The target is the antitoxin component of a Sutterellaceae toxin-antitoxin system, annotated as a ribbon-helix-helix domain protein. The sequence used may represent only one domain.

Target sequence: MRRDLVTQVIVEWADGEVDNFATPFEAERYINAMLDELDVPTRAWLEDMAGNKKWDYDIVEDDDGVIRLID

Starting antibody Fv: VH: EVQLVQSGAEVKKPGSSVKVSCKASGGNFRKSTFSWVRQAPGQGLEWMGAIMVAIDIINYAQKFQGRVTITADESTSTAYMELSSLRSEDTAVYYCARRGTKKEPGLYWGQGTLVTVSS VL: NFMLTQPHSVSESPGKTVTISCTRSSGSIGSYSLQWYQQRPGSAPTTVIYETNKRPSGVPDRFSGSIDSSSNSASLTISGLKTEDEADYYCQSHDVVLNAKVFGGGTKLTVL

Predicted starting complex, target first:
């Protein structure tokens, strides 16, 4: 497995904090657990380990009020 | 308002370990993220790692990987940092810091814990 | 990974304006938001700027933050200097490659 093929999900909040997650599922777990404290993130995107942005996620709320990251 | 109170100063011998505590009050401990930052005498700030208590995810700075263990105890609202195989260059003030909220942004610091490593 | 370089010290007279720079060695300064901390002697740091240019509640509006893409640097500007502003100042950003927080080396501000 080449290192430049490994990716991570980057999430940014309104307070300027940035967090890395291994998967969009892990990011969604954190985002939804932290809604009362941090509100909805301002943006989320995928990067490889070299720091190249691959694409942006749309941040949406589903019918149950759960925040999802949609590519 | 979140307040962080750290354990007292310690004097340690080379080769030993130290475990610094950071008791949080105010706010929701389960929904907390704690960073550990150290400052050697007359030096700058150095990030050591962090714990996302809500999802039990721990990230360590590469320099400390293998020597640092960061934990949290929800029942006592206390975060911990343990640094092993101590050397004289580990002499520093160790800070815990809690991530702010949407209402109170920024970073909120404990008072610091001086760890002195000497023979 | 990258480094954040700050001048070791700056000084200026009360009532004047000082600017403390924070230069990023690789990658863009504007890619991620940047924080500034004030540390008085013997005390823990406190946040004076978050998200590059925003102030927490209780921080005077004479503190401001900015970035300059052409020099790849951030700046903390303190106008109307007071003797109580004498402190060490650190910038901080996020290294997404290492998933780590990176601090600048710190700047000692002397008000004389």
């Amino acid at each position: 497995m080449r290192r430049d093929l490994v990716t991570q999900v980057i999430v940014e909040w309104a307070d300027g904090e940035v967090d890395n997650f291994a998967t969009p599922f892990e990011a969604e777990r954190y985002i939804n657990a932290m809604l009362d404290e941090l509100d909805v993130p301002t943006r989320a995107w995928l990067e490889d380990m070299a720091g190249n942005k691959k694409w942006d996620y749309d941040i949406v709320e589903d019918d149950d009020g759960v925040i999802r990251l949609i590519d | 308002e979140v307040q962080l109170v750290q354990s007292g100063a310690e004097v340690k011998k080379p080769g030993s370990s130290v475990k610094v505590s950071c008791k949080a009050s105010g706010g929701n401990f389960r929904k907390s993220t704690f960073s550990w930052v150290r400052q050697a005498p007359g030096q700058g700030l150095e990030w050591m790692g962090a714990i996302m208590v809500a999802i039990d995810i721990i990230n360590y700075a590469q320099k400390f990987q293998g020597r640092v263990t960061i934990t949290a105890d929800e029942s006592t609202s206390t975060a911990y940092m343990e640094l092993s195989s101590l050397r004289s260059e580990d002499t520093a003030v160790y800070y815990c810091a809690r991530r702010g909220t949407k209402k109170e942004p920024g970073l909120y610091w404990g008072q610091g814990t001086l760890v002195t490593v000497s023979s | 990974n990258f480094m954040l370089t700050q001048p070791h010290s700056v000084s200026e007279s009360p009532g004047k304006t000082v600017t403390i720079s924070c230069t990023r060695s690789s990658g863009s300064i504007g890619s991620y938001s940047l924080q500034w901390y004030q540390q008085r002697p013997g005390s823990a740091p406190t946040t004076v700027i978050y998200e590059t240019n925003k102030r927490p509640s209780g921080v005077p509006d004479r503190f401001s933050g900015s970035i300059d893409s052409s020099s790849n640097s951030a700046s903390l500007t303190i106008s109307g200097l007071k003797t109580e502003d004498e402190a060490d100042y650190y910038c901080q950003s996020h290294d997404v490659v290492l998933n780590a927080k990176v601090f600048g080396g710190g700047t000692k501000l002397t008000v004389l």

The site was strongly acidic, with exposed hydrophobic groups among the charges. The antibody heavy chain (HC) covered a helical stretch from target E26 to L38 and reached across to W13, D19 and F21. The light chain (LC) lay against the neighboring strands and the target's D15-G16 turn.

Antibody residues carry an HC or LC prefix and are numbered sequentially along each chain; all others belong to the target. Every structure and binding outcome here was computed, and none was measured. Each variant was built on the best design so far, called the parent sequence.

## Variant 1

HC R99->Y + LC V96->H changed both CDR3 loops. HC R99 had formed salt bridges with D15 and D19, hydrogen-bonded to Y30 and rested against W13, E17 and L38. LC V96 had touched I10 while its backbone hydrogen-bonded to Q8 and N20.

The result was a large predicted loss, and the starting sequence was kept. The antibody could not be placed reliably on the target. Removing a positive charge from an acidic cluster was a plausible cause, although the two substitutions were not separated.

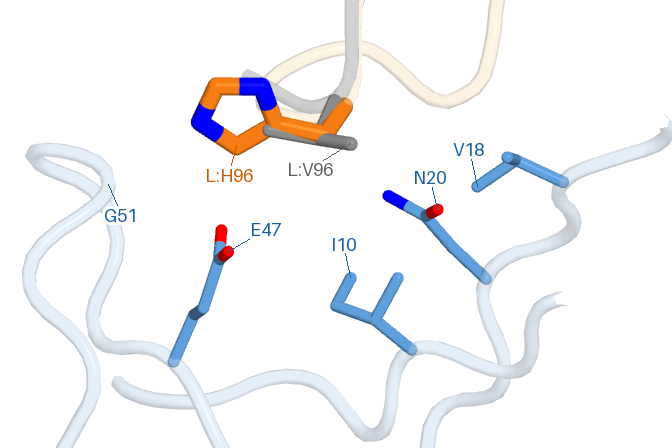
LC V96->H near target I10, V18, N20 and E47, with the old side chain gray, the new one orange and target residues blue. The close-ups each come from a single predicted structure, whose polar contacts are dashed; the description keeps to bonds found in a majority of the models.

## Variant 2

LC H94->D + LC V96->T altered CDR-L3, where the histidine had contacted V18 and hydrogen-bonded to N20, and the valine had leaned on I10.

The pair was predicted to bind worse and was dropped. LC T96 preserved the valine's contacts and added a hydrogen bond to E47. LC D94 still touched V18, but lost the N20 bond and sat close to E17, so repulsion between carboxylates may have outweighed anything the threonine offered.

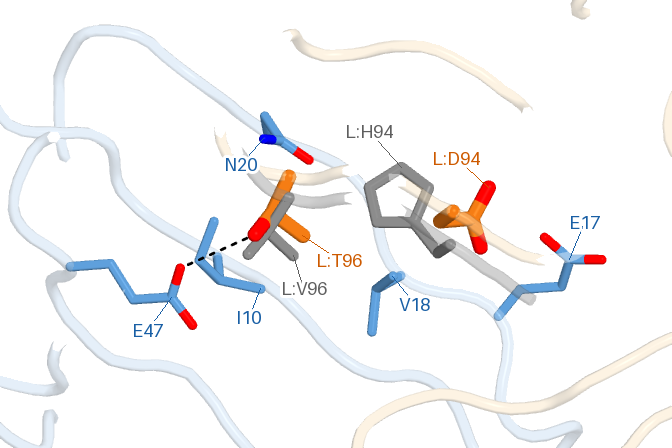
LC H94->D + LC V96->T with target I10, E17, V18, N20 and E47.

## Variant 3

HC T33->G + LC A100->V replaced a CDR-H1 threonine that hydrogen-bonded to Y30 and a CDR-L3 alanine with no persistent target contact.

The modelled interface deteriorated, leaving the parent sequence in place. Neither new residue engaged the target, and HC K102 lost its contact with L38. The missing Y30 bond offered the simplest explanation, though an indirect effect of the valine remained possible.

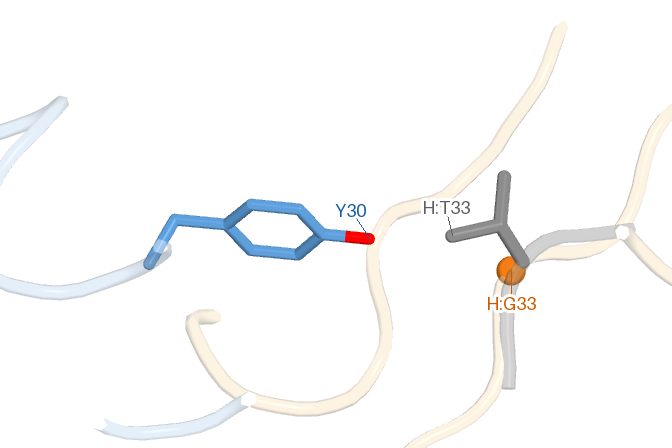
HC T33->G beside target Y30.

## Variant 4

In HC G100->L + LC N99->Y, both residues grew. The CDR-H3 glycine had only grazed D15 and L38, while the CDR-L3 asparagine had rested against N20.

This variant came out far behind in the prediction and was discarded. No dependable binding arrangement emerged. Either bulky side chain might have disturbed its loop, but this pair alone could not show which.

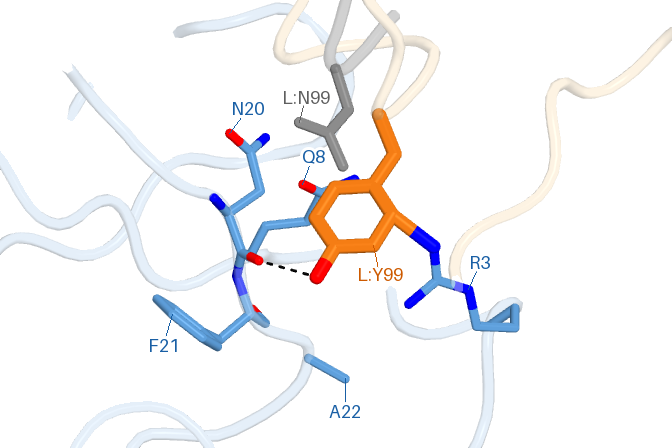
LC N99->Y near target R3, Q8, N20, F21 and A22.

## Variant 5

LC Q35->H changed a CDR-L1 glutamine that had made only marginal contact with D15 and G16.

The variant was expected to be a stronger binder and became the parent sequence. LC H35 settled against G16 and hydrogen-bonded to E17. Its ring probably fitted the exposed glycine turn better than the flexible amide had, while offering a donor to an acidic surface.

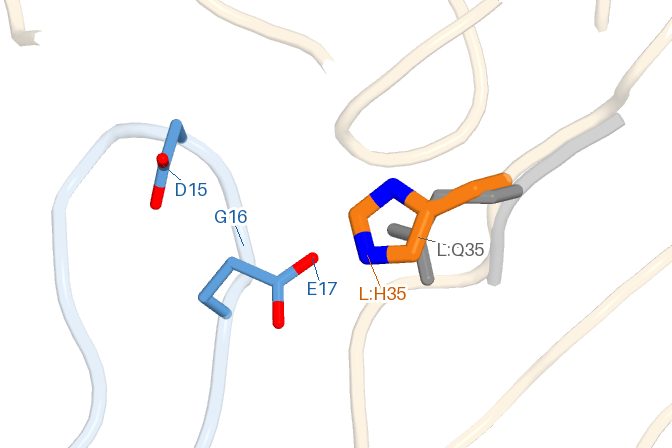
LC Q35->H with target D15, G16 and E17.

## Variant 6

HC T101->I put a larger, nonpolar side chain at a CDR-H3 position lying against E37.

A predicted loss followed, so the threonine stayed. The isoleucine still touched E37, and HC K31 gained a hydrogen bond to the A33 backbone. These contacts did not explain the loss, though a polar side chain may be a better neighbor for glutamate.

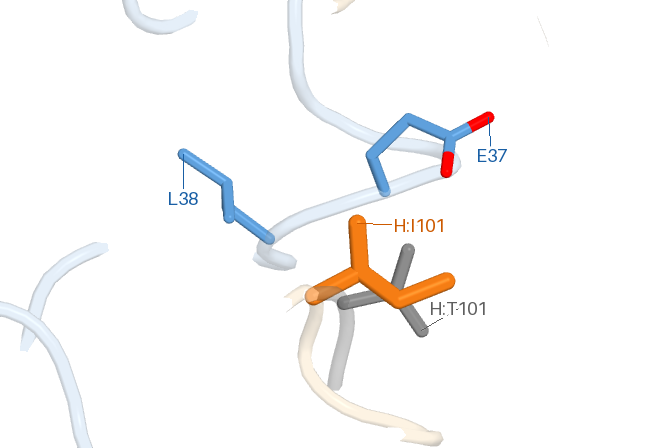
HC T101->I beside target E37 and L38.

## Variant 7

LC H94->D + LC N99->G exchanged the histidine that engaged V18 and N20, along with the asparagine that also touched N20.

The combination was expected to be a weaker binder and was not kept. LC D94 again approached E17, now without the V18 contact, and LC G99 scarcely reached N20. LC K101 lost its hydrogen bond to the V18 backbone. New contacts from LC V96 to V18 and from the LC V97 backbone to Q8 apparently did not compensate. As in variant 2, the aspartate was the main suspect.

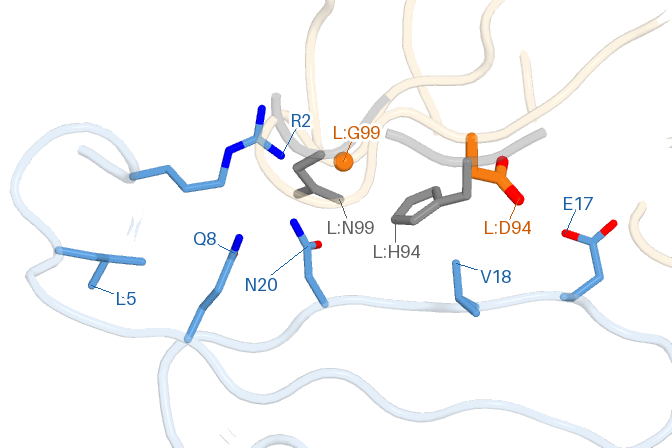
LC H94->D + LC N99->G near target Q8, E17, V18 and N20.

## Variant 8

LC Y32->E + LC N99->G combined the same removal of the asparagine beside N20 with a CDR-L1 substitution. LC Y32 had lain against W45 and hydrogen-bonded to E47.

The modelled interface improved, and both substitutions entered the parent sequence. LC E32 held no lasting target contact, LC G99 only brushed N20, and LC H35 lost its E17 bond. The LC V97 backbone, however, gained a hydrogen bond to Q8, as in variant 7. Glycine may have let CDR-L3 settle differently, but the contacts explained the gain poorly and neither substitution could be credited alone.

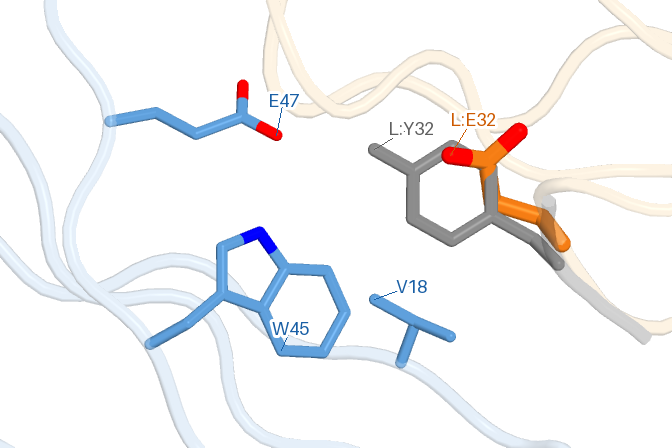
LC Y32->E with target V18, W45 and E47.

## Variant 9

LC V96->L lengthened the side chain that touched I10, at the position whose backbone bonded to Q8 and N20.

Predicted binding was essentially unchanged, and the parent sequence stood. Leucine kept those backbone bonds but contacted V18 instead of I10, while LC K101 lost its bond to the V18 backbone. One hydrophobic contact seemed to have been traded for another without net benefit.

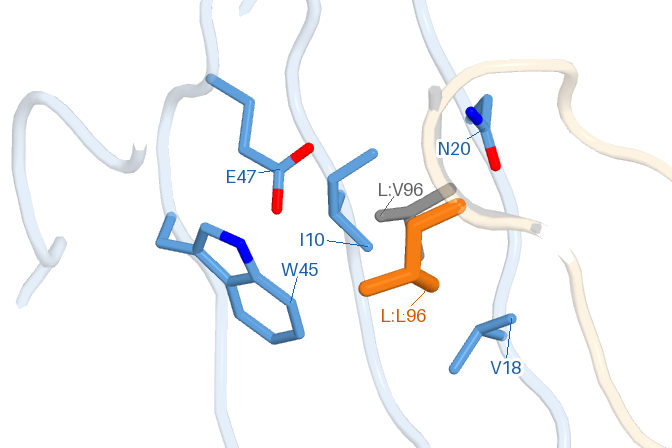
LC V96->L among target I10, V18, N20, W45 and E47.

## Variant 10

LC H94->D was made alone, removing the ring that sat against V18 and hydrogen-bonded to N20.

It was predicted to bind far worse and was set aside. The complex was too uncertain for contacts to be assigned. Since the aspartate had lain near E17 in variants 2 and 7, charge repulsion together with the loss of the histidine's interactions was the likely reason.

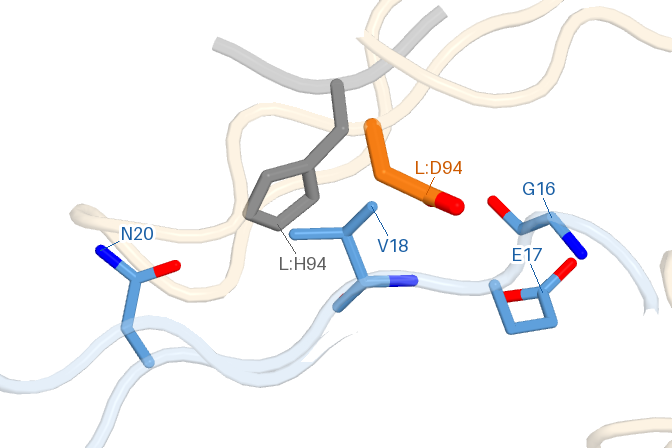
LC H94->D laid onto the earlier design's pose, with target G16, E17, V18 and N20.

## Variant 11

HC K31->R conserved the charge of a CDR-H1 lysine that formed a salt bridge with D36 and touched M34 and E37.

Arginine came out behind in the prediction, so lysine was retained. All of those contacts persisted, joined by a hydrogen bond to the A33 backbone. They gave no clear reason for the loss, and showed that an extra hydrogen bond need not mean a better design.

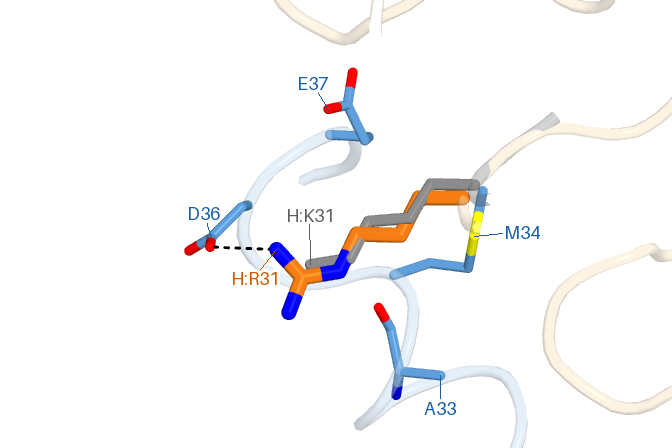
HC K31->R with target A33, M34, D36 and E37.

## Variant 12

LC V96->T, on its own, swapped a methyl group for a hydroxyl. The valine had contacted I10, with backbone hydrogen bonds to Q8 and N20.

This gave a predicted gain and a new parent sequence. Threonine maintained those interactions and hydrogen-bonded to E47. Its valine-like shape probably preserved the fit while the hydroxyl reached the carboxylate. The result also supported assigning the loss in variant 2 to LC D94.

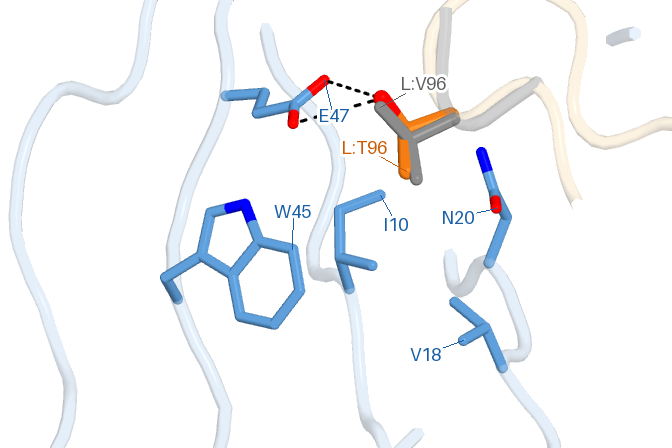
LC V96->T among target I10, V18, N20, W45 and E47.

## Variant 13

HC R98->A + HC R99->F removed adjacent CDR-H3 arginines. HC R98 had hardly reached E37, whereas HC R99 had formed a salt bridge with D19 and lain against W13, E17 and L38.

The variant was expected to be a much weaker binder and was rejected. It yielded no credible placement on the target. Phenylalanine could not replace the salt bridge, and the reduced positive charge probably suited the acidic site poorly, though each substitution's share was unknown.

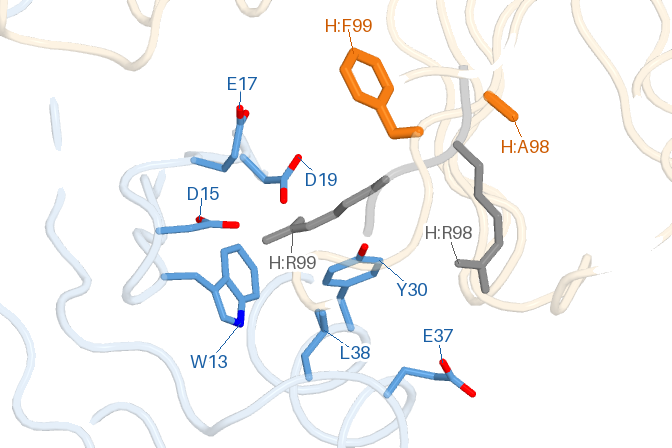
HC R98->A + HC R99->F near target W13, D15, E17, D19, Y30, E37 and L38.

## Variant 14

HC G100->L, now alone, added a side chain where glycine had made only a glancing contact with L38.

The modelled interface deteriorated sharply, and glycine stayed. Leucine also made little contact with L38, while HC K102 gained a salt bridge with D39 and LC H35 regained its E17 bond. The contacts did not account for the loss. CDR-H3 may need glycine's small size or backbone freedom here, which would also fit variant 4.

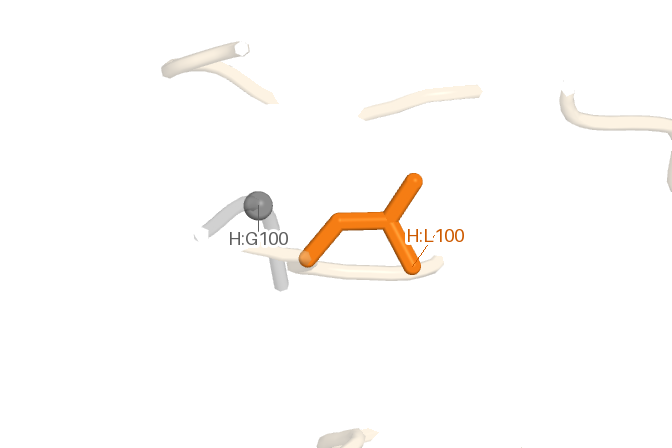
HC G100->L, with no target residue close enough to be drawn.

## Variant 15

HC R98->Y + HC R99->F made both positions aromatic. The first arginine had skimmed E37, and the second had paired with D19 amid W13, E17 and L38.

The predicted loss was large, and the parent sequence was unchanged. Again, no trustworthy complex was obtained. Every variant lacking HC R99 had behaved this way, suggesting that an aromatic ring could not stand in for its charge, although each had carried a second substitution.

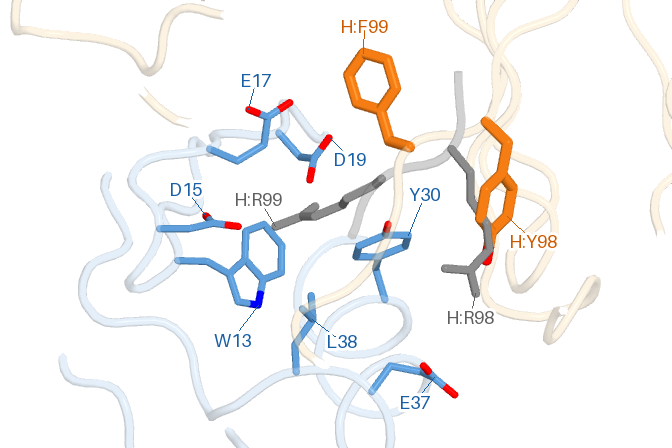
HC R98->Y + HC R99->F near target W13, D15, E17, D19, Y30, E37 and L38.

## Variant 16

LC S31->E introduced an acid at a CDR-L1 position whose backbone hydrogen-bonded to R43.

It came out level in the prediction and was not carried forward. Glutamate kept the backbone bond and formed no salt bridge with R43. The side chain probably mattered little because the main chain made the contact.

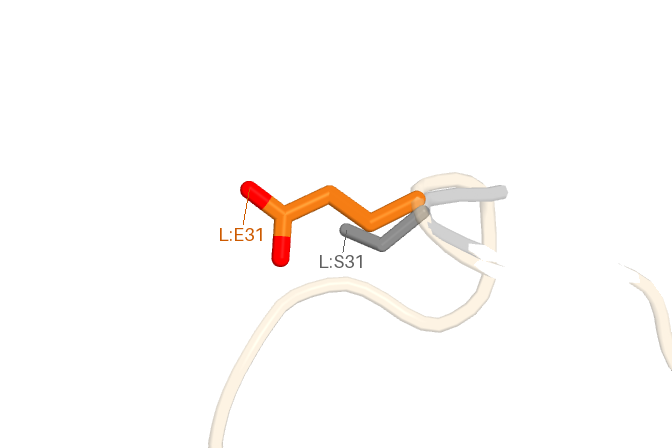
LC S31->E, with no target residue near enough to be shown.

## The resulting design

The best design was variant 12, carrying LC Y32->E + LC Q35->H + LC V96->T + LC N99->G and an unchanged HC. It was predicted to bind far better than the start, and its interface was modelled with confidence.

Final sequence: VH: EVQLVQSGAEVKKPGSSVKVSCKASGGNFRKSTFSWVRQAPGQGLEWMGAIMVAIDIINYAQKFQGRVTITADESTSTAYMELSSLRSEDTAVYYCARRGTKKEPGLYWGQGTLVTVSS VL: NFMLTQPHSVSESPGKTVTISCTRSSGSIGSESLHWYQQRPGSAPTTVIYETNKRPSGVPDRFSGSIDSSSNSASLTISGLKTEDEADYYCQSHDTVLGAKVFGGGTKLTVL

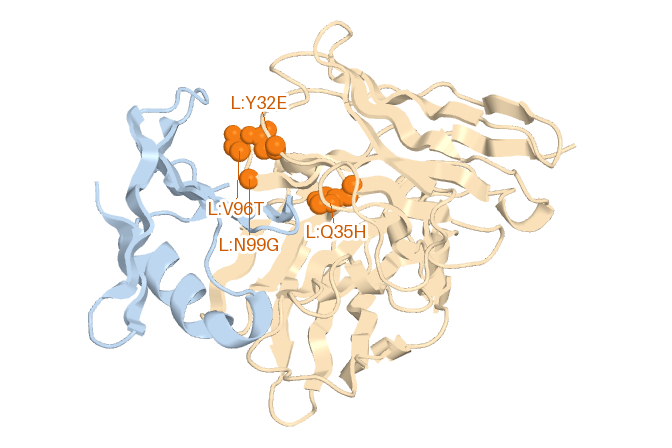
The whole final complex, with the target pale blue, the binder pale orange and side chains that differ from the start as orange spheres.

## What the predictions favored

On the HC, the predictions favored positive side chains facing target acids: arginine at HC 99 against D19, and lysine rather than arginine at HC 31 against D36. They also favored glycine at HC 100 and threonine at HC 101, and probably the hydroxyl of HC T33 beside Y30. Hydrophobic HC M52, HC I55 and HC I57 covered the surface around F21, E26 and Y30, and HC K102 bonded backbone to backbone with E37, but these positions were never varied.

On the LC, the preferred residues combined a close fit with hydrogen-bonding ability: histidine at LC 35 over G16, histidine at LC 94 against V18 and N20, and threonine at LC 96 between I10 and E47. LC K101 supplied a salt bridge to E17, while the CDR-L3 backbone held Q8 and N20. Glutamate at LC 32 and glycine at LC 99 were supported only as a pair.

The predictions argued against an acid at LC 94, bulk at HC 100 and, on the evidence of paired substitutions, an aromatic in place of HC R99. Negative charge was tolerated at LC 31 and LC 32, even with LC E32 near E47 in the final model, so its predicted cost against this acidic target depended on where it sat.